# A minibinder against dihydrofolate reductase

Our target was dihydrofolate reductase from Cyanophyceae.

Target sequence: MTPSIILYIATSLDGYIATADGNVEWLSQFESNEEDYGYATFFESIDGLVMGRTTYDQVLGFGDWVYGEKPCWVCTGRSLQPPRANIFPTNQSPTQLVQMAEAQGIQRLWLVGGAKLAASFREAGLISEFMLSWMPIFLGKGIPLFPSSERTDTLQLVKSQVFASGVIQTHYVQQV

Starting binder sequence: SELQQILKKLRYYQWSAIQKLRQALKELHGELTDEDEEFLDEIIEAYFQFMAELQAIVDEAEQ

Folding the sequences together gives this model.
Amino acid sequence: MTPSIILYIATSLDGYIATADGNVEWLSQFESNEEDYGYATFFESIDGLVMGRTTYDQVLGFGDWVYGEKPCWVCTGRSLQPPRANIFPTNQSPTQLVQMAEAQGIQRLWLVGGAKLAASFREAGLISEFMLSWMPIFLGKGIPLFPSSERTDTLQLVKSQVFASGVIQTHYVQQV
Amino acid sequence: SELQQILKKLRYYQWSAIQKLRQALKELHGELTDEDEEFLDEIIEAYFQFMAELQAIVDEAEQ
């Protein structure tokens, strides 16, 4: 079974995932003890993670590893000595990585980010699902979630949800 | 807690500073060199160690 590659990510209303210097502190104003925006259900549904090296370093900088024992591939061309056995450095292309995930029985792979890695998966036509949280904030500038591309894709809306905070989540799937 | 929120802000600020240094090195050299990447990796490792020590102090204080 070809694994589903799911881009599950937050963006400002004007389409940025971080300030230009990679800061995501602006997301913290939408955090709540009483609302997880469906994260627990989403995380239970995935079998593994893939992220770029800069995203990986940022995640480690936030303290404890919050992804448990799920396998996590870190796309990097540089040497990396991961602190956990379930973290796998790789320099494989997106296509090769999907093939490897299939061989390991991964059915749902979370594409965590960042924007460069997401763009390379998108250019290869490999993103199956787009689960986007639209935060009610304009950043004005920053790291765009979807940089310019010559690729056009038509998606099918599966679900949308509105939260009291003003966050809107949309779930689109790639047409097969 | 307030201390945990302050640590969280500090993590964001330090990460931003590291990325500004990365951008400055890119501008200086046109692109990151292997030496730049090694230097940045050392800075990032020092940041991990510093924040882990601060987190441990705050965790003990809040027990």
């Amino acid at each position: 079974m070809t694994p589903s590659i799911i881009l599950y990510i937050a963006t400002s209303l004007d389409g940025y995932i971080a300030t230009a210097d990679g800061n995501v502190e602006w997301l913290s104003q939408f955090e709540s003890n009483e609302e997880d925006y469906g994260y627990a259900t989403f995380f239970e549904s995935i079998d593994g993670l893939v992220m770029g090296r800069t995203t990986y370093d940022q995640v480690l900088g936030f303290g404890d590893w919050v992804y448990g024992e799920k396998p996590c591939w870190v796309c990097t061309g540089r040497s990396l000595q991961p602190p956990r056995a379930n973290i796998f450095p790789t320099n494989q292309s997106p296509t090769q990585l999907v093939q490897m995930a299939e061989a390991q029985g991964i059915q749902r792979l979370w594409l965590v980010g960042g924007a460069k890695l997401a763009a390379s998966f998108r250019e290869a036509g490999l993103i199956s699902e787009f689960m986007l949280s639209w935060m009610p904030i304009f950043l004005g500038k920053g790291i765009p979630l979807f940089p310019s591309s010559e690729r056009t894709d038509t998606l099918q809306l599966v679900k949308s949800q509105v939260f009291a905070s003003g966050v809107i989540q949309t779930h689109y799937v790639q047409q097969v | 807690s307030e201390l945990q929120q302050i640590l969280k802000k500090l993590r964001y600020y330090q990460w931003s500073a590291i990325q500004k240094l990365r951008q400055a090195l890119k501008e200086l050299h046109g692109e990151l060199t292997d030496e730049d990447e090694e230097f940045l990796d050392e800075i990032i490792e020092a940041y991990f160690q510093f924040m882990a020590e601060l987190q441990a102090i705050v965790d003990e204080a809040e027990q």

Every structure and binding effect you will meet here came from computation, not from measurement.

## The binder's two helices

We began with E37I and Y47R, both in binder helix 2. Under these substitutions, predicted binding to the target was worse. Neither the starting design nor the variant could be placed reliably on the target, so contacts could not explain the difference. The starting design remained the template, the best design so far and the one on which each step was built.

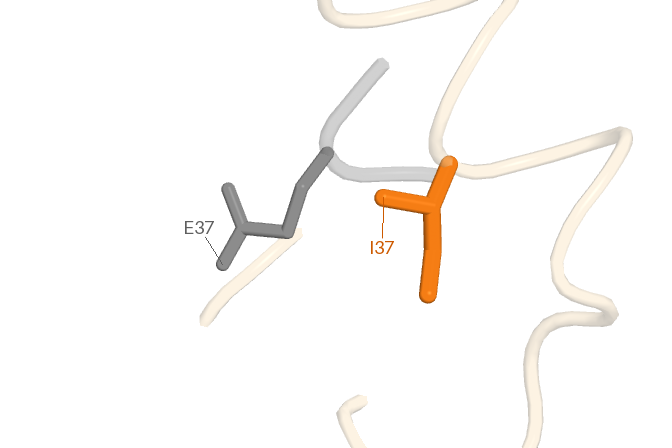
E37I is shown with the old binder laid onto the new pose and no target residue near enough to draw; close-ups show old side chains in gray, new ones in orange and target residues in blue. These views use one predicted model apiece and draw its polar contacts as dashes; a bond that most other predictions lack is treated as absent in the text.

The next step changed that same tyrosine alone, with Y47Q. Modelled binding by this variant trailed that of the template. The placement was still uncertain, but the isolated substitution suggested that binder position 47 preferred an aromatic ring to a flexible, polar amide.

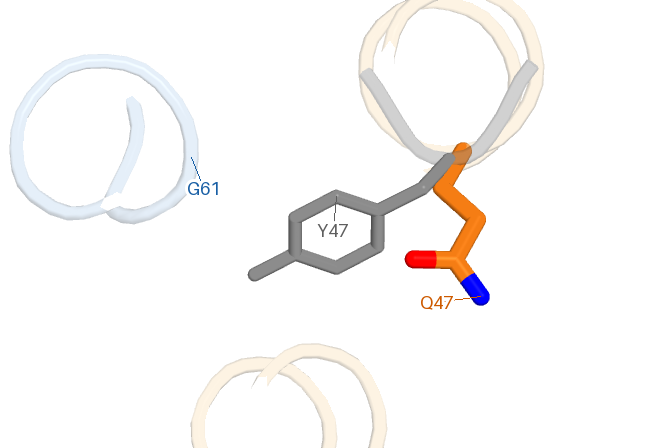
Y47Q is shown with target Gly61.

In terms of predicted binding, W15H in helix 1 was a step backward from the template. Histidine is smaller and more polar than tryptophan, so a loss of packing surface was plausible, although we had no dependable pose in which to check it.

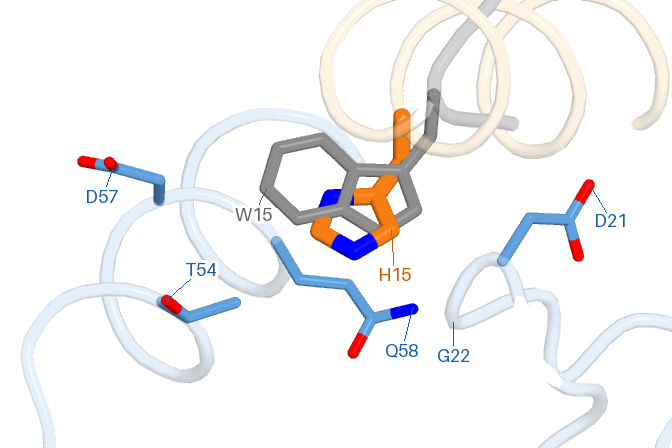
W15H is shown with target Asp21, Gly22, Thr54, Asp57 and Gln58.

Within helix 1, the combination of Y12F, Y13L and S16Q decreased the binder's computed affinity for the target. Each substitution removed a hydroxyl group, but with all of them made together and the docking unresolved, we could not single out a cause.

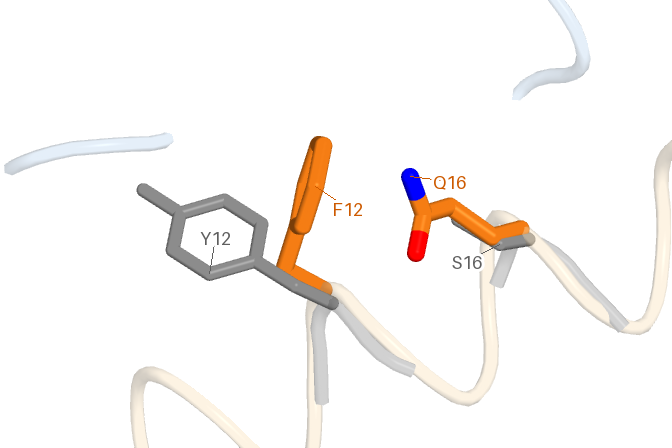
Y12F and S16Q are shown with the old binder laid onto the new pose and no target residue near enough to draw.

Under K9N, also in helix 1, binding was predicted to be worse. Asparagine lacks lysine's positive charge and generally suits a helix less well. Either might have mattered, but again there were no trustworthy contacts to consult.

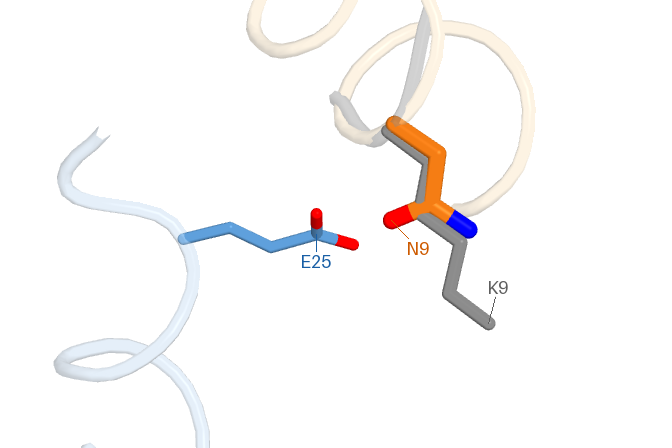
K9N is shown with target Glu25.

Then came R11Y and Y13K in helix 1, with I44T in helix 2. Predicted binding by this variant fell short of the template's. Its position on the target was as uncertain as before, leaving the loss unexplained, and we still had the starting sequence as our template.

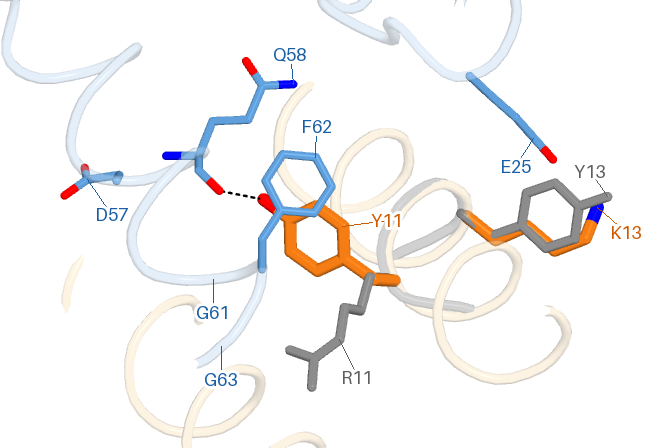
R11Y and Y13K are shown with target Glu25, Asp57, Gln58, Gly61, Phe62 and Gly63.

## Around target residues 21 to 31

The following step paired K20R in helix 1 with E38D in helix 2. In terms of predicted binding, the pair was an improvement over the template, and both were carried forward. Now we had a credible pose to look at. Binder Arg20 lay against Asp21, in a target loop, and formed a salt bridge with it, while binder Asp38 made no lasting contact.

Arginine's flat guanidinium group pairs well with a carboxylate, so K20R was the tempting explanation. Keep in mind, though, that neither substitution was tested alone.

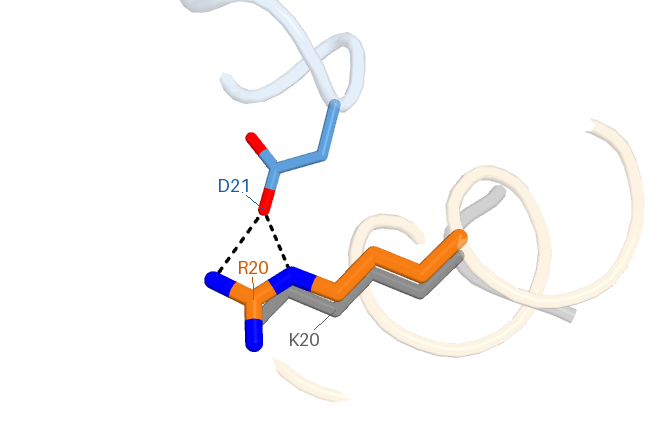
K20R is shown with target Asp21.

Within helix 1, K9A and Y12M together sharply decreased the expected affinity, and the pose became unreliable again. In the template, binder Lys9 only grazed target Glu25, whereas binder Tyr12 nestled against target Val24, Glu25 and Phe62. Losing that broad ring seemed the likelier cause, but K9N had already shown that position 9 could matter too.

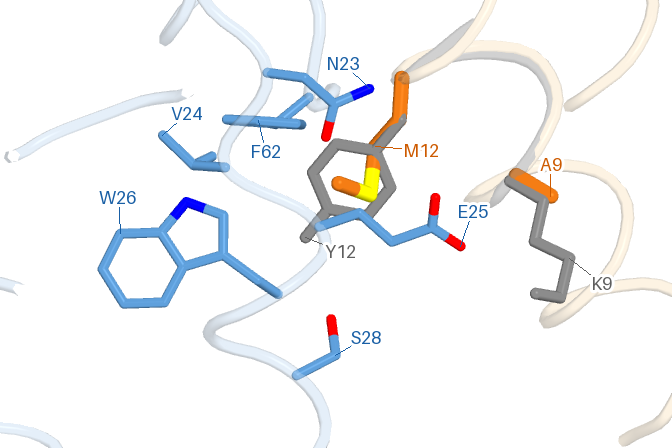
Y12M and K9A are shown with the variant laid onto the earlier design's pose, beside target Asn23, Val24, Glu25, Trp26, Ser28 and Phe62.

Under K8W, R11Q and S16I, all in helix 1, modelled binding was far worse, and no clear placement survived. Consider what the original binder residues had been doing. Lys8 formed a salt bridge with target Glu31. Arg11 hydrogen-bonded to the backbone of target Gly61 and rested on Phe62. Ser16 sat against target Asp21 and hydrogen-bonded to both it and Asn23.

Tryptophan cannot form that salt bridge, and isoleucine has no hydroxyl to offer, so the loss of polar pairings probably contributed.

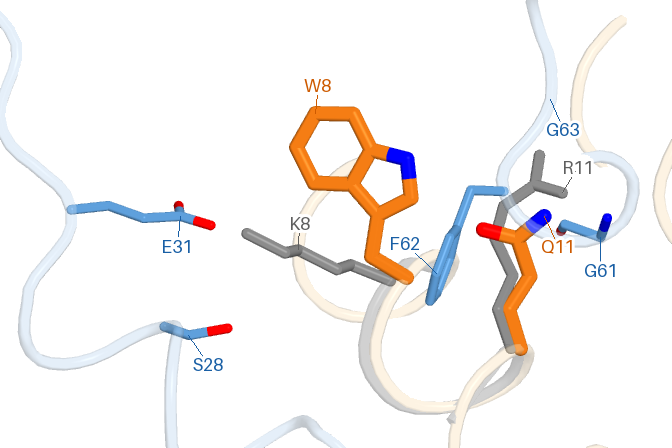
K8W and R11Q are shown with the variant laid onto the earlier design's pose, beside target Ser28, Glu31, Gly61, Phe62 and Gly63.

## Around the target helix at residues 53 to 62

We returned to helix 2 with Y47W. Predicted binding by this variant surpassed that of the template, and it became the new template. Both the old tyrosine and the new tryptophan lay against target Gly61. Glycine has no side chain, so it leaves backbone exposed for a flat ring to cover, and the larger indole may have covered it better. That reading also fitted the earlier losses with glutamine and, in combination, arginine.

The predicted gain came even though binder Asp41 now sat near target Asp57, a meeting of like charges.

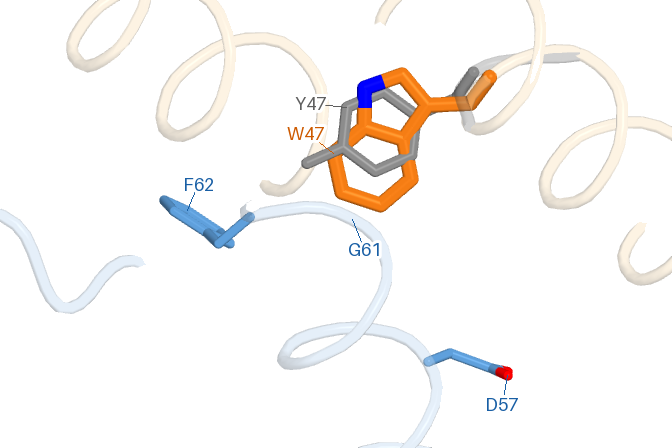
Y47W is shown with target Asp57, Gly61 and Phe62.

In terms of computed binding, I43V in helix 2 was neither a gain nor a loss relative to the template. Neither side chain kept up any contact with the target, which presumably made one carbon less easy to tolerate. The template retained Ile43.

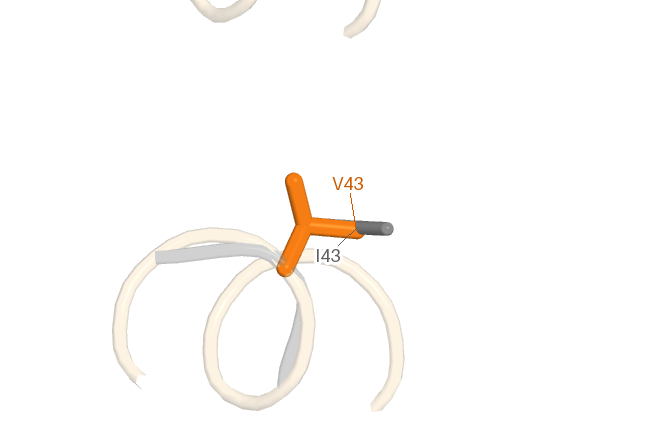
I43V is shown with no target residue near enough to draw.

Within the binder, Y13A and Q19M in helix 1, together with F48I in helix 2, increased the predicted affinity, and all were kept. Binder Tyr13 had merely brushed target Glu25, and alanine gave up that touch. Met19 leaned on target Asp21, as Gln19 had. Binder Phe48 had reached target Asp57, Leu60 and Gly61, while Ile48 touched only Leu60. Meanwhile, binder Trp47 gained a contact with target Phe62.

Perhaps the smaller neighbor let the tryptophan settle in, though we could not divide the credit. Notice that a residue could touch less of the target in a design that fared better.

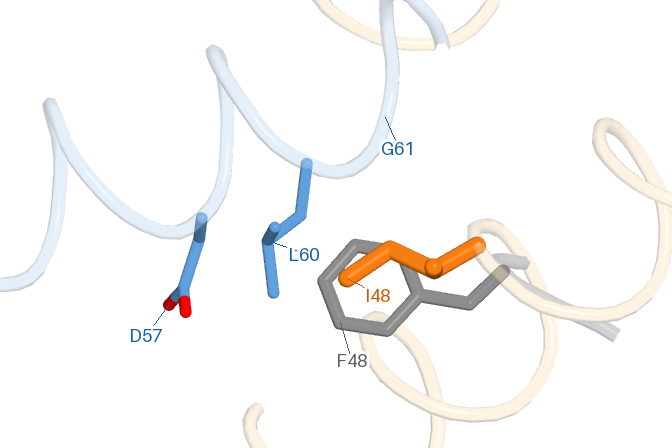
F48I is shown with target Asp57, Leu60 and Gly61.

Under R11Q and Y12S in helix 1 and E37D in helix 2, binding was predicted to be far worse. This time we could inspect the variant's contacts. Binder Gln11 preserved the arginine's hydrogen bond to the target Gly61 backbone and its packing against Phe62. Binder Asp37, like the glutamate, touched target Arg78 and formed a salt bridge with it.

Binder Ser12, however, lost the tyrosine's contacts with target Val24 and Glu25, keeping Phe62 and adding a backbone hydrogen bond to Asn23. Elsewhere, binder Asp41 stopped packing against target Arg78, and binder Trp47 reached target Gln58. The missing ring at position 12 was again a suspect, though not an isolated one.

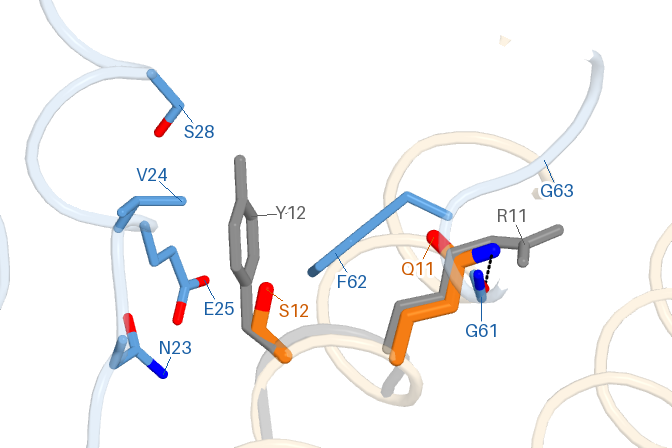
Y12S and R11Q are shown with target Asn23, Val24, Glu25, Ser28, Gly61, Phe62 and Gly63.

Next, I44T appeared on its own in helix 2. Modelled binding by this variant lagged behind that of the template. Threonine still touched target Asp57, as isoleucine had, but it offered less nonpolar surface, which may have weakened the packing. Binder Met19 picked up target Thr54, while binder Arg22 came close to target Arg78, where repulsion between positive charges could also have contributed.

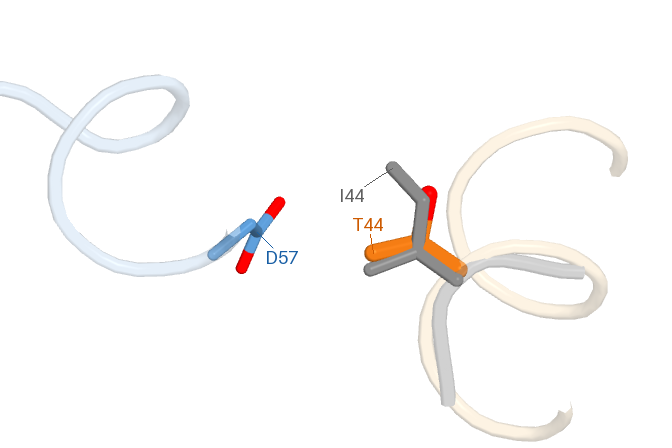
I44T is shown with target Asp57.

## The edges of the interface

In terms of predicted binding, K8F and K9N in helix 1 with E37A in helix 2 were a large step backward. The variant could no longer be placed with confidence. It had given up the charges behind the salt bridges from binder Lys8 to target Glu31 and from binder Glu37 to target Arg78, along with Lys9, which skimmed target Glu25. Losing anchors on both helices at once was a plausible cause, and K9N had been unfavorable even alone.

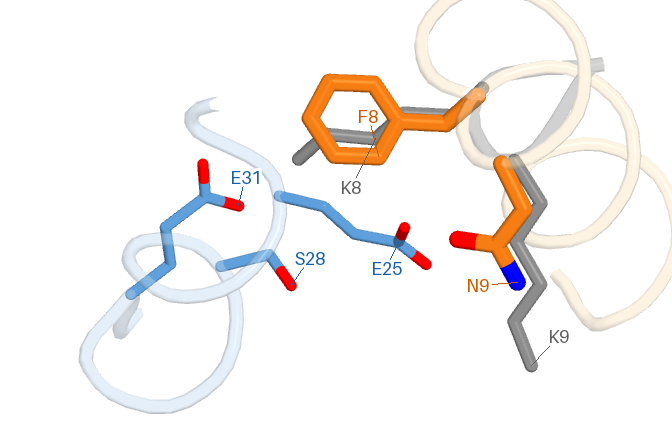
K8F and K9N are shown with target Glu25, Ser28 and Glu31.

Within the binder, Q5R near the start of helix 1 left the expected affinity essentially unaltered. Neither glutamine nor arginine engaged the target steadily, so the added charge had no partner. Binder Met19 again reached target Thr54, without evident benefit, and the template kept Gln5.

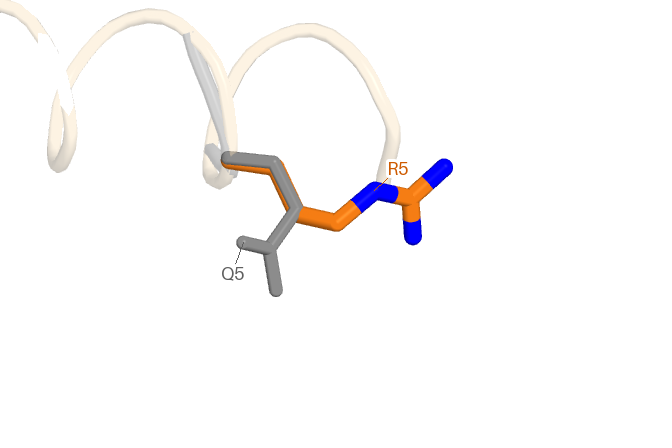
Q5R is shown with no target residue near enough to draw.

Under L10R, A13K and K26E, all in helix 1, predicted binding was better, and the variant became the template. None of these positions held a persistent contact with the target before or after, so direct contacts did not explain the gain. Charged side chains may have suited the binder's surface or shifted its longer-range electrostatics. Lysine at position 13 had also appeared in an earlier losing combination, a reminder that a group's result cannot be assigned to each member.

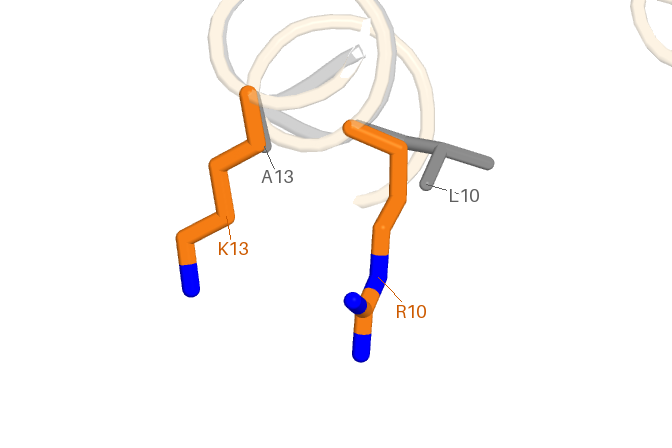
A13K and L10R are shown with no target residue near enough to draw.

## The interface as a whole

That variant was the best design overall. It carried L10R, Y13K, Q19M, K20R, K26E, E38D, Y47W and F48I, had a confidently modelled interface, and was predicted to bind far better than the starting design.

Final binder sequence: SELQQILKKRRYKQWSAIMRLRQALEELHGELTDEDEDFLDEIIEAWIQFMAELQAIVDEAEQ

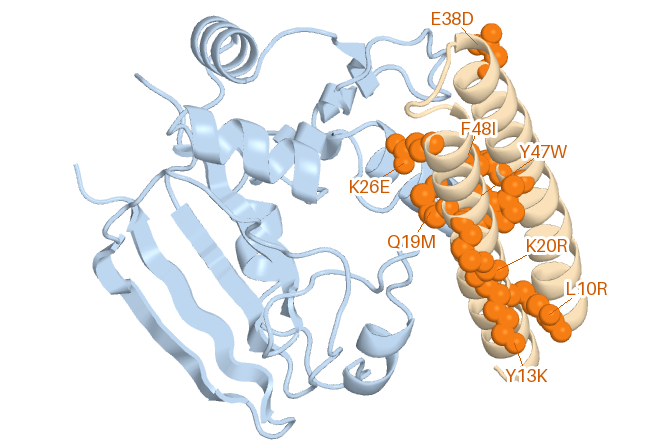
The whole final complex is shown with the target in pale blue, the binder in pale orange and side chains that differ from the start as orange spheres.

So what did this target want? The predictions favored large aromatic side chains at the center of the binder's face. Tyr12 covered target Val24, Glu25 and Phe62; Trp15 lay on target Thr54, Asp57, Gln58 and Phe62; and Trp47 rested on target Gly61 and Phe62. Around them, nonpolar binder residues filled in, with Met19 against target Asp21 and Thr54, Ile44 against Asp57, and Ile48 against Leu60.

The favored designs also matched the target's polar groups. On binder helix 1, positive Lys8 and Arg20 met target Glu31 and Asp21. The small hydroxyl side chain of Ser16 bonded to target Asp21 and Asn23, while binder Arg11 and Gln23 bonded to the target backbone at Gly61 and Ala20, respectively. On helix 2, the match called for acids: Glu37 paired with target Arg78, and Asp41 with target Arg53 and Arg78, despite the nearby Asp57.

Single substitutions gave the clearest warnings, with the predictions disfavoring smaller, more polar residues at binder positions 15, 44 and 47, and asparagine at position 9. Combinations argued, less directly, against removing the ring at 12, the charges at 8, 11 and 37, or the hydroxyl at 16. The modelled complex left more freedom at positions 5, 13 and 43, provided the aromatic center and its polar partners stayed in place.